# Substitutions in a nanobody against a DUF167 domain-containing protein

The site on this DUF167 domain-containing protein from Betaproteobacteria posed a mixed chemical problem: a binder had to cover nonpolar side chains on a helix and nearby strands while accommodating the charged and polar groups around them. All structures and outcomes described here were computed, not measured by experiment.

Target sequence: MNVHARPGAKKDAVAGIFDNKLKVALAAPPVDGKANAKLCAFLAKKIGTAKSGVTLISGETSRDKRVRISGVAPEAVLKALSPEEN

Starting nanobody: QVQLVESGGSLVQPGGSLRLSCAASGRTSSILIVGWFRQAPGKEREFVAAILWDGSNANYADSAKGRFTLSRDNTKNTVYLQMNSLKPDDTAVYYCAALALNEKLLRNGKYNYWGQGTQVTVSS

Predicted starting complex, target first:
């Protein structure tokens, strides 16, 4: 799944679709590693899969990231990815 | 952005088997989920099966469970529905659908790309 990450937000949220990517706001500083771990944990909780069920494939140092989703029924992904705010 | 083309629908006898194909083209990297739906004449369209685009975690309607298998060929951007032990009640037009990321994708939790359908008929 392609993700556009927005660090420096007040809370973690799905913020819509941008350029065929899921836009995700993160309550984390715009620094390496820490935002990545928070992104994967937030999406795993949002989707309802185990913490290892969302893994970073690429974009470790970029706002444009790819994640793999596993261990969850497809309808759970369908429901979970509704935008929460703009 | 994404085009879906179904194939493999035909006439088969009860107890027979059939494999449907859904070939995806366009921006296939934006696909998250592929599903199969069916619609018999005079009935509402019903869910059959869905799979994550990476080929994992297939889920089935009760009517398909144990008889149908959904899989993906990662080399061809194609999803297969293997249908075994077919019954007359399985007669329908079968539609492939995808959930793919775009500006309107996530509204109402609905699949946003649909194929044209392939006819499956189970009869003596």

Residues were numbered sequentially along each chain, not by an antibody scheme. In the starting model, binder I33, A50, L52 and L99 covered the target's helical patch of P74, V77 and L78. Binder L101 lay against target N20 and K21, and binder D54 formed a salt bridge with target R68. Each step altered the baseline, the best design up to that point.

## Step 1: Y111F

Y111F was likely a large setback. Binder Y111, in CDR3, had only grazed target L78, yet without its hydroxyl the nanobody could not be placed reliably. That marginal contact did not explain the loss.

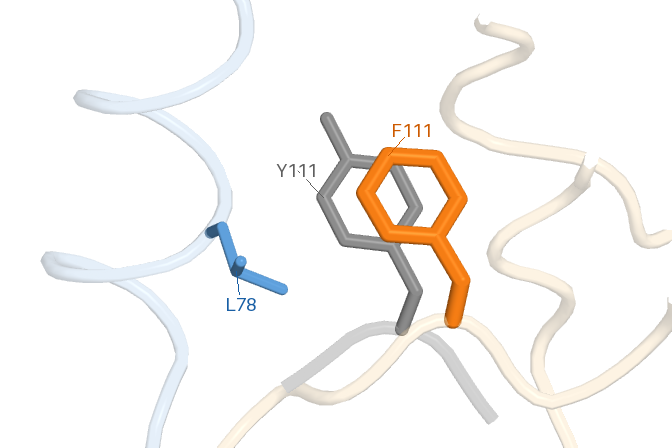
Y111F is shown near target L78, with the old side chain gray, the new one orange and target residues blue. Each close-up shows one of several predicted models, with close polar atoms joined by dashes; some don't hold up in repeat predictions, and the text doesn't count them.

## Step 2: I51V+N57L+G109R

The I51V+N57L+G109R variant was predicted to bind far worse. Binder N57, in CDR2, had hydrogen-bonded to the backbone of target G71, while I51 and G109 had only brushed target P74 and L78, respectively. The variant's position was uncertain. A leucine side chain cannot make that bond, but no substitution could be singled out.

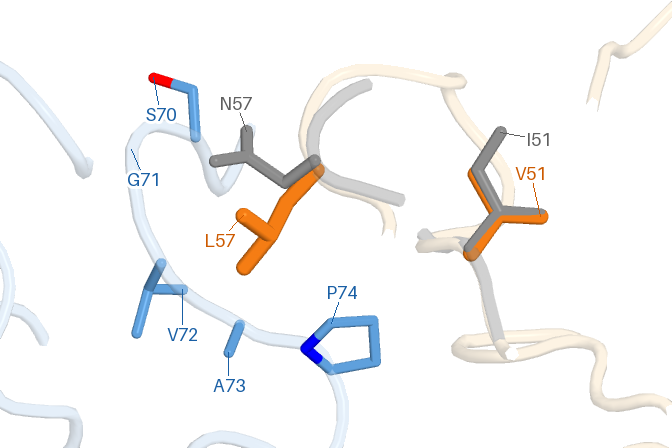
N57L and I51V are overlaid on the earlier pose beside target S70 to P74.

## Step 3: L52V

The binder bearing L52V fell far short of the baseline in the predictions. L52, in CDR2, had rested on target P74, and the variant had no dependable binding mode. The shorter valine may have failed to reach the proline ring.

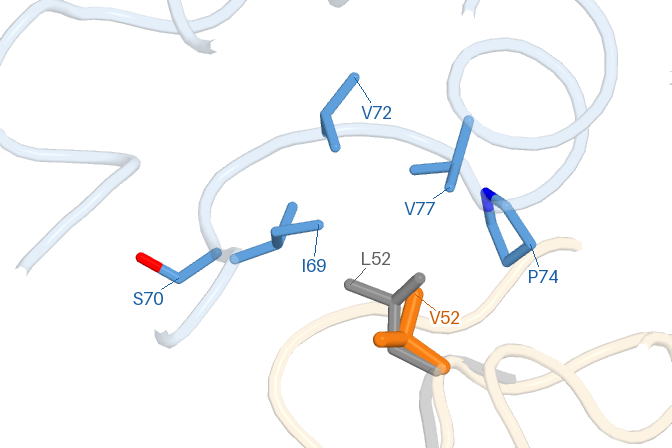
L52V is overlaid on the earlier pose near target I69, P74 and V77.

## Step 4: D54A+L99Y+G109Y

D54A+L99Y+G109Y was expected to weaken the complex. It removed the CDR2 carboxylate that had paired with target R68 and put bulky rings at two CDR3 positions near target L78. No reliable placement emerged, and either lost charge pairing or crowding could have contributed.

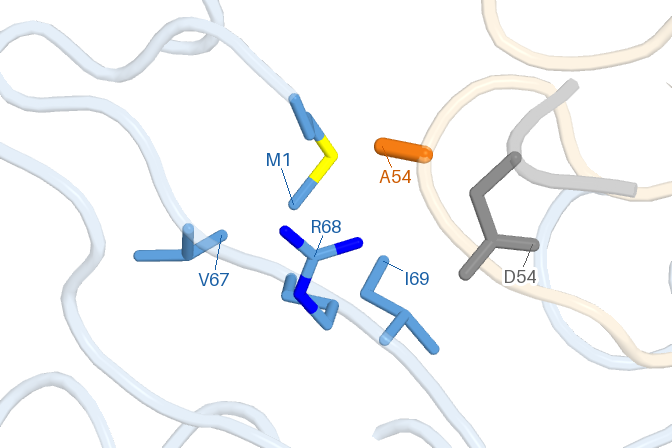
D54A is shown with target M1, V67, R68 and I69.

## Step 5: I33F

When I33F was introduced, predicted binding was greatly weakened. Binder I33, in CDR1, had nestled against target P74, V77 and L78, whereas the variant's contacts were unresolved. The aromatic ring probably fitted this helical surface poorly.

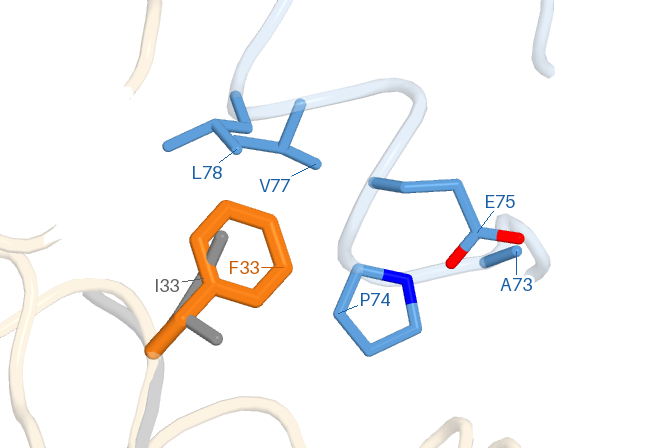
I33F is overlaid on the earlier pose against target P74, V77 and L78.

## Step 6: I33Q+N102S+Y111R

I33Q+N102S+Y111R was likely a major setback. Binder N102 and Y111 had made only glancing contacts, while I33 had sat on the nonpolar helical patch. The variant lacked a credible placement. A polar amide on that patch was a plausible cost, although its effect was not isolated.

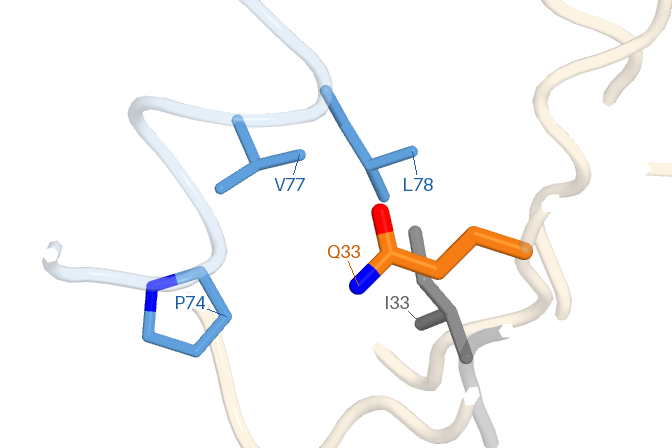
I33Q is shown with target P74, V77 and L78.

## Step 7: A50P

The A50P variant was modelled as binding much worse. Binder A50, in CDR2, had lain against target P74, and no trustworthy complex was obtained afterward. Proline lacks a backbone NH and may have distorted the strand supporting this loop.

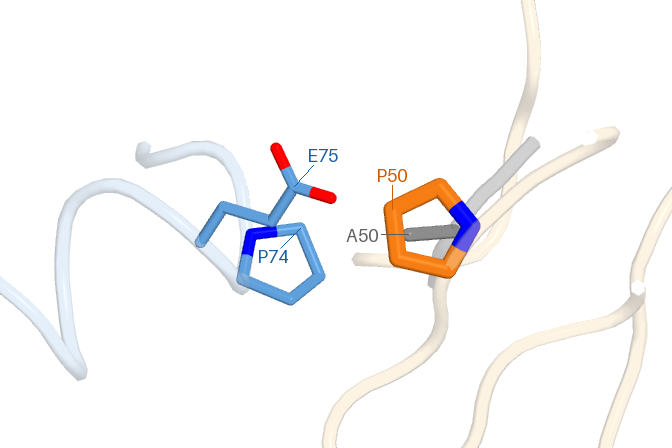
A50P is shown beside target P74 and E75.

## Step 8: N102T

The binder bearing N102T outperformed the starting design in the predictions and replaced it as the baseline. Both side chains at this CDR3 position only skimmed target I17 and N20.

Elsewhere, the backbone of binder G109 gained a hydrogen bond to target S82, and binder Y111 settled onto target L78. Binder N57 lost its bond to the target G71 backbone, and binder L101 and L106 lost their packing on target N20 and I17, respectively. The β-branched threonine may therefore have acted indirectly, by reshaping CDR3.

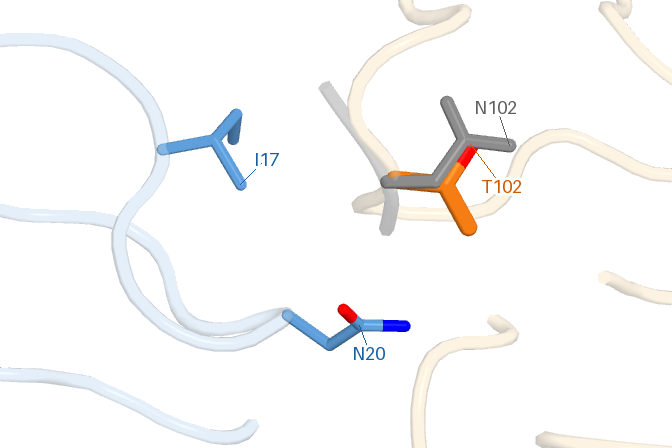
N102T is shown near target I17 and N20.

## Step 9: R107K

R107K was expected to leave the complex about as strong, and it was not kept. Binder R107, in CDR3, had lightly touched target S82, P83 and E84, and lysine still brushed S82 and P83. Another flexible, positively charged side chain apparently served equally well here.

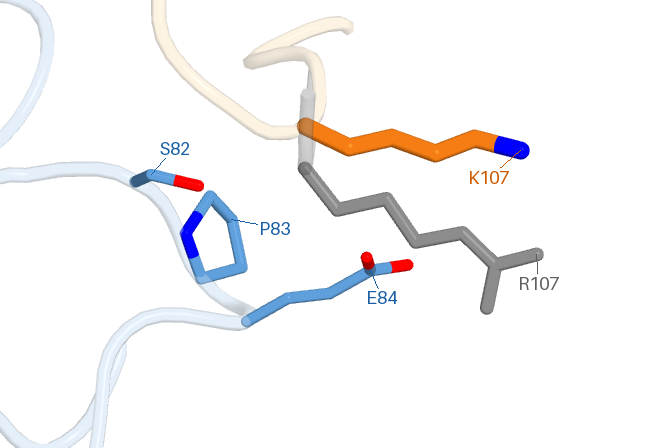
R107K is shown with target S82, P83 and E84.

## Step 10: L101P

When L101P was introduced, computed binding fell sharply. In the baseline, this CDR3 leucine had packed against the nonpolar target residues M1, I17 and L22. The variant could not be positioned with confidence, possibly because proline both shortened the side chain and constrained the loop.

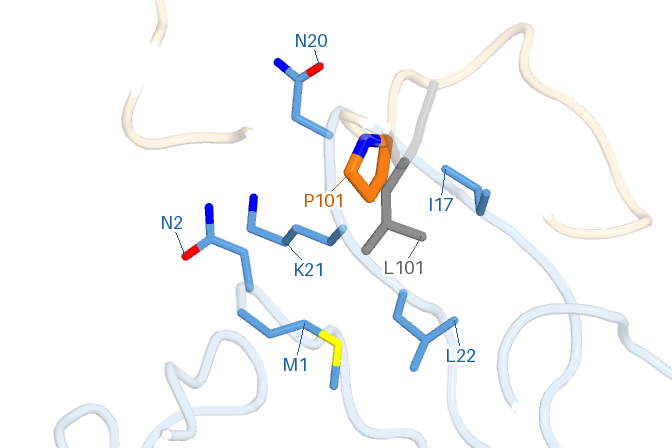
L101P is shown with target residues including M1, I17 and L22.

## Step 11: N57S

N57S was likely a setback. In the baseline, binder N57 hydrogen-bonded to the backbone of target V72, and serine preserved that bond. Binder S30 and L101 also gained packing on target N20, so the contacts did not account for the decline.

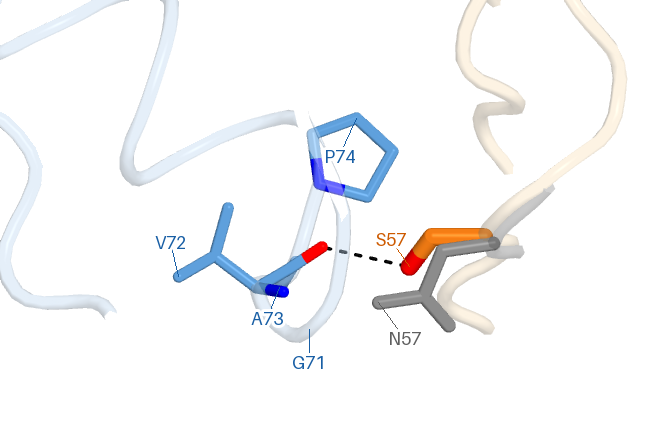
N57S is shown beside target G71 to P74.

## Step 12: L101F

The L101F variant was predicted to bind far worse. The leucine's packing on target M1, I17 and L22 gave way to an undetermined binding mode. Together with L101P, this suggested that the position required leucine's size and shape as well as nonpolar character.

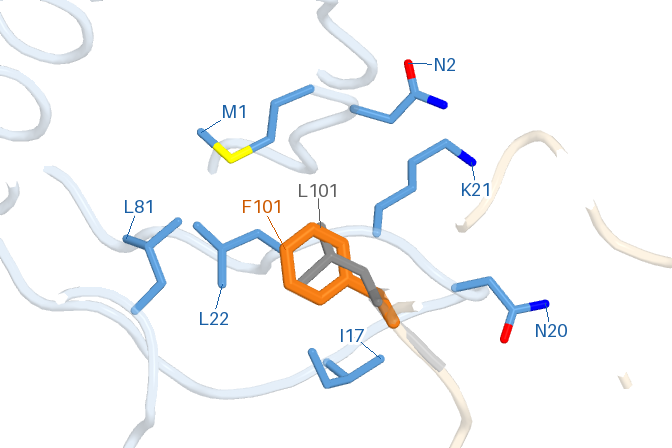
L101F is shown with target residues including M1, I17, L22 and L81.

## Step 13: R107Y

The binder bearing R107Y greatly underperformed the baseline in the predictions. Tyrosine packed against target L81 and S82, whereas arginine had only skirted S82 to E84, so closer contact brought no benefit. Since lysine had been tolerated, the loss of positive charge or flexibility was a possible cause.

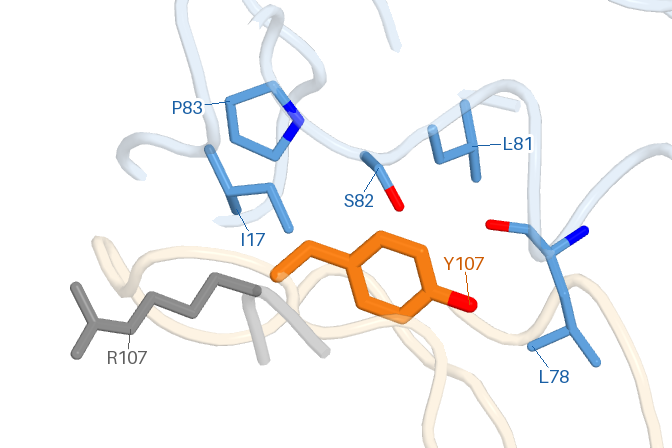
R107Y is shown near target L81, S82 and P83, with the old binder overlaid on the new pose.

## Step 14: L52F+L101F+G109Y

L52F+L101F+G109Y was expected to weaken the complex severely. Binder L52 had contacted target I69 and P74, L101 had covered target M1, I17 and L22, and the G109 backbone had bonded to target S82. The new contacts could not be assigned. L101F had been very unfavorable alone and may have sufficed, leaving the other effects unknown.

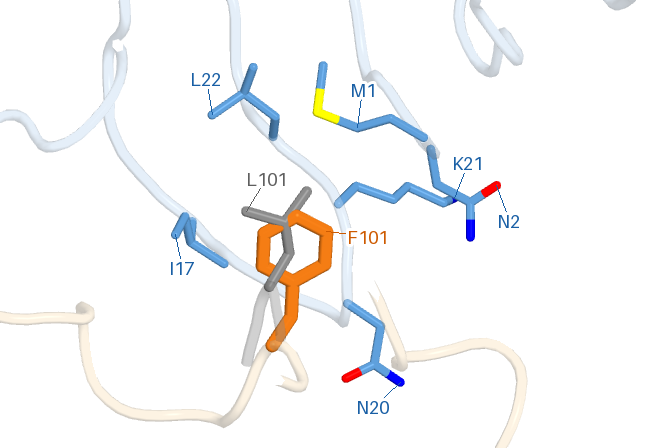
L101F is shown near target M1, I17, N20 and L22.

## Step 15: N57S+K104E+N108T

When N57S+K104E+N108T was introduced, predicted binding improved, and all three substitutions joined N102T in the baseline. Binder S57 kept the bond to the target V72 backbone. In CDR3, position 104 had no persistent target contact before or after, and the faint contact of position 108 moved from target S82 to P83.

Binder R27 gained a salt bridge with target D19, while binder S30 and N59 gained packing on target N20 and P74, respectively. The contacts of binder L101 with target L22, G109 with S82 and Y111 with L78 were lost. Because N57S alone had been unfavorable, the gain presumably depended on K104E, N108T or the combination.

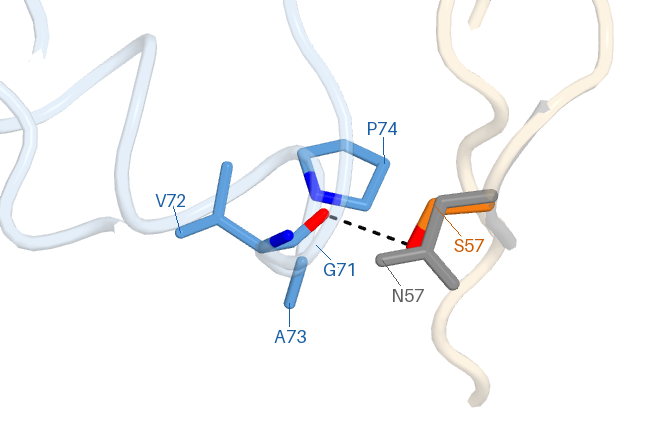
N57S is shown with target G71, V72, A73 and P74.

## Step 16: I33L

I33L was likely a large setback. Binder I33 had still rested on target P74, V77 and L78, and its isomer yielded no well-defined complex. Leucine matches isoleucine in size and is similarly nonpolar, so side-chain branching probably mattered.

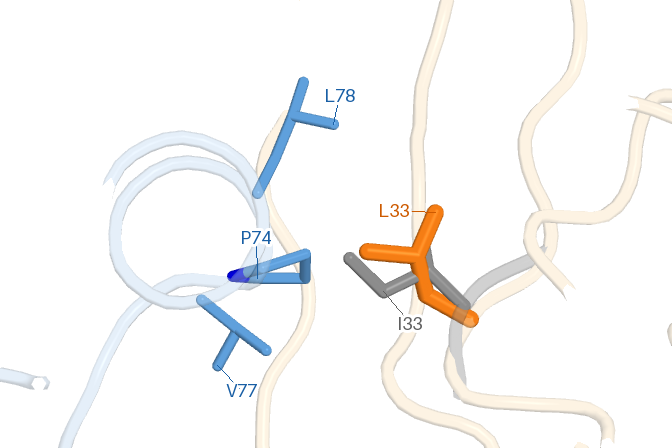
I33L is overlaid on the earlier pose against target P74, V77 and L78.

## Step 17: S29D

The S29D variant was predicted to bind better and became the baseline. Binder S29, in CDR1, had scarcely reached target N2, whereas D29 hydrogen-bonded to it through both backbone and side chain. The carboxylate, a good acceptor, plausibly helped anchor the loop at this polar edge.

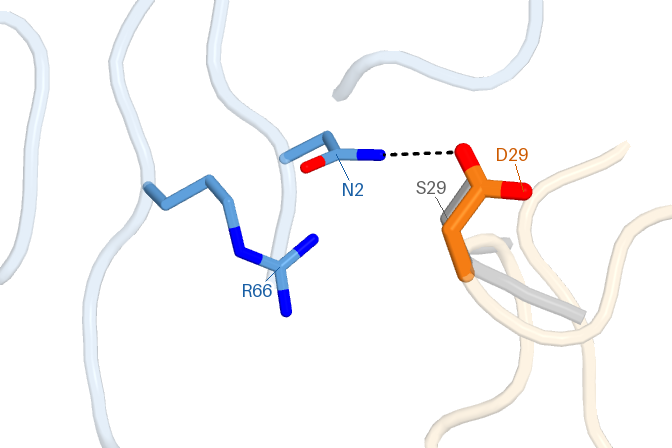
S29D is shown with target N2 and R66.

## The final design: S29D+N57S+N102T+K104E+N108T

The best design was predicted to bind far better than the starting nanobody, and its interface was modelled with confidence.

Final sequence: QVQLVESGGSLVQPGGSLRLSCAASGRTDSILIVGWFRQAPGKEREFVAAILWDGSSANYADSAKGRFTLSRDNTKNTVYLQMNSLKPDDTAVYYCAALALTEELLRTGKYNYWGQGTQVTVSS

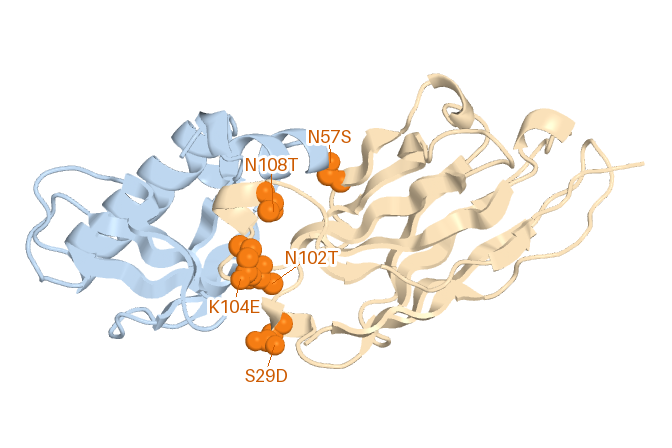
The final complex is shown with the target pale blue, the binder pale orange and the side chains that differ from the start as orange spheres.

## What the predictions favored

The predictions favored a closely fitted aliphatic core. Binder I33, A50, L52 and L99 covered target P74, V77 and L78, while binder L101, L105 and L106 gathered around target I17, the last two also reaching L81.

Around that core, they favored polar partners: aspartate at binder position 29 for target N2, aspartate at 54 for target R68, arginine at 27 for target N20, and a hydrogen-bonding side chain at 57 for the target backbone at V72. The gains came from peripheral positions, through D29, T102 and the combination of S57, E104 and T108.

The predictions argued against resizing or reshaping binder I33, L52 and L101, even conservatively, and against proline at 50 or 101. They also disfavored N57S on its own, removal of the Y111 hydroxyl, and tyrosine in place of arginine or lysine at 107, so a light contact did not make a position safe to change.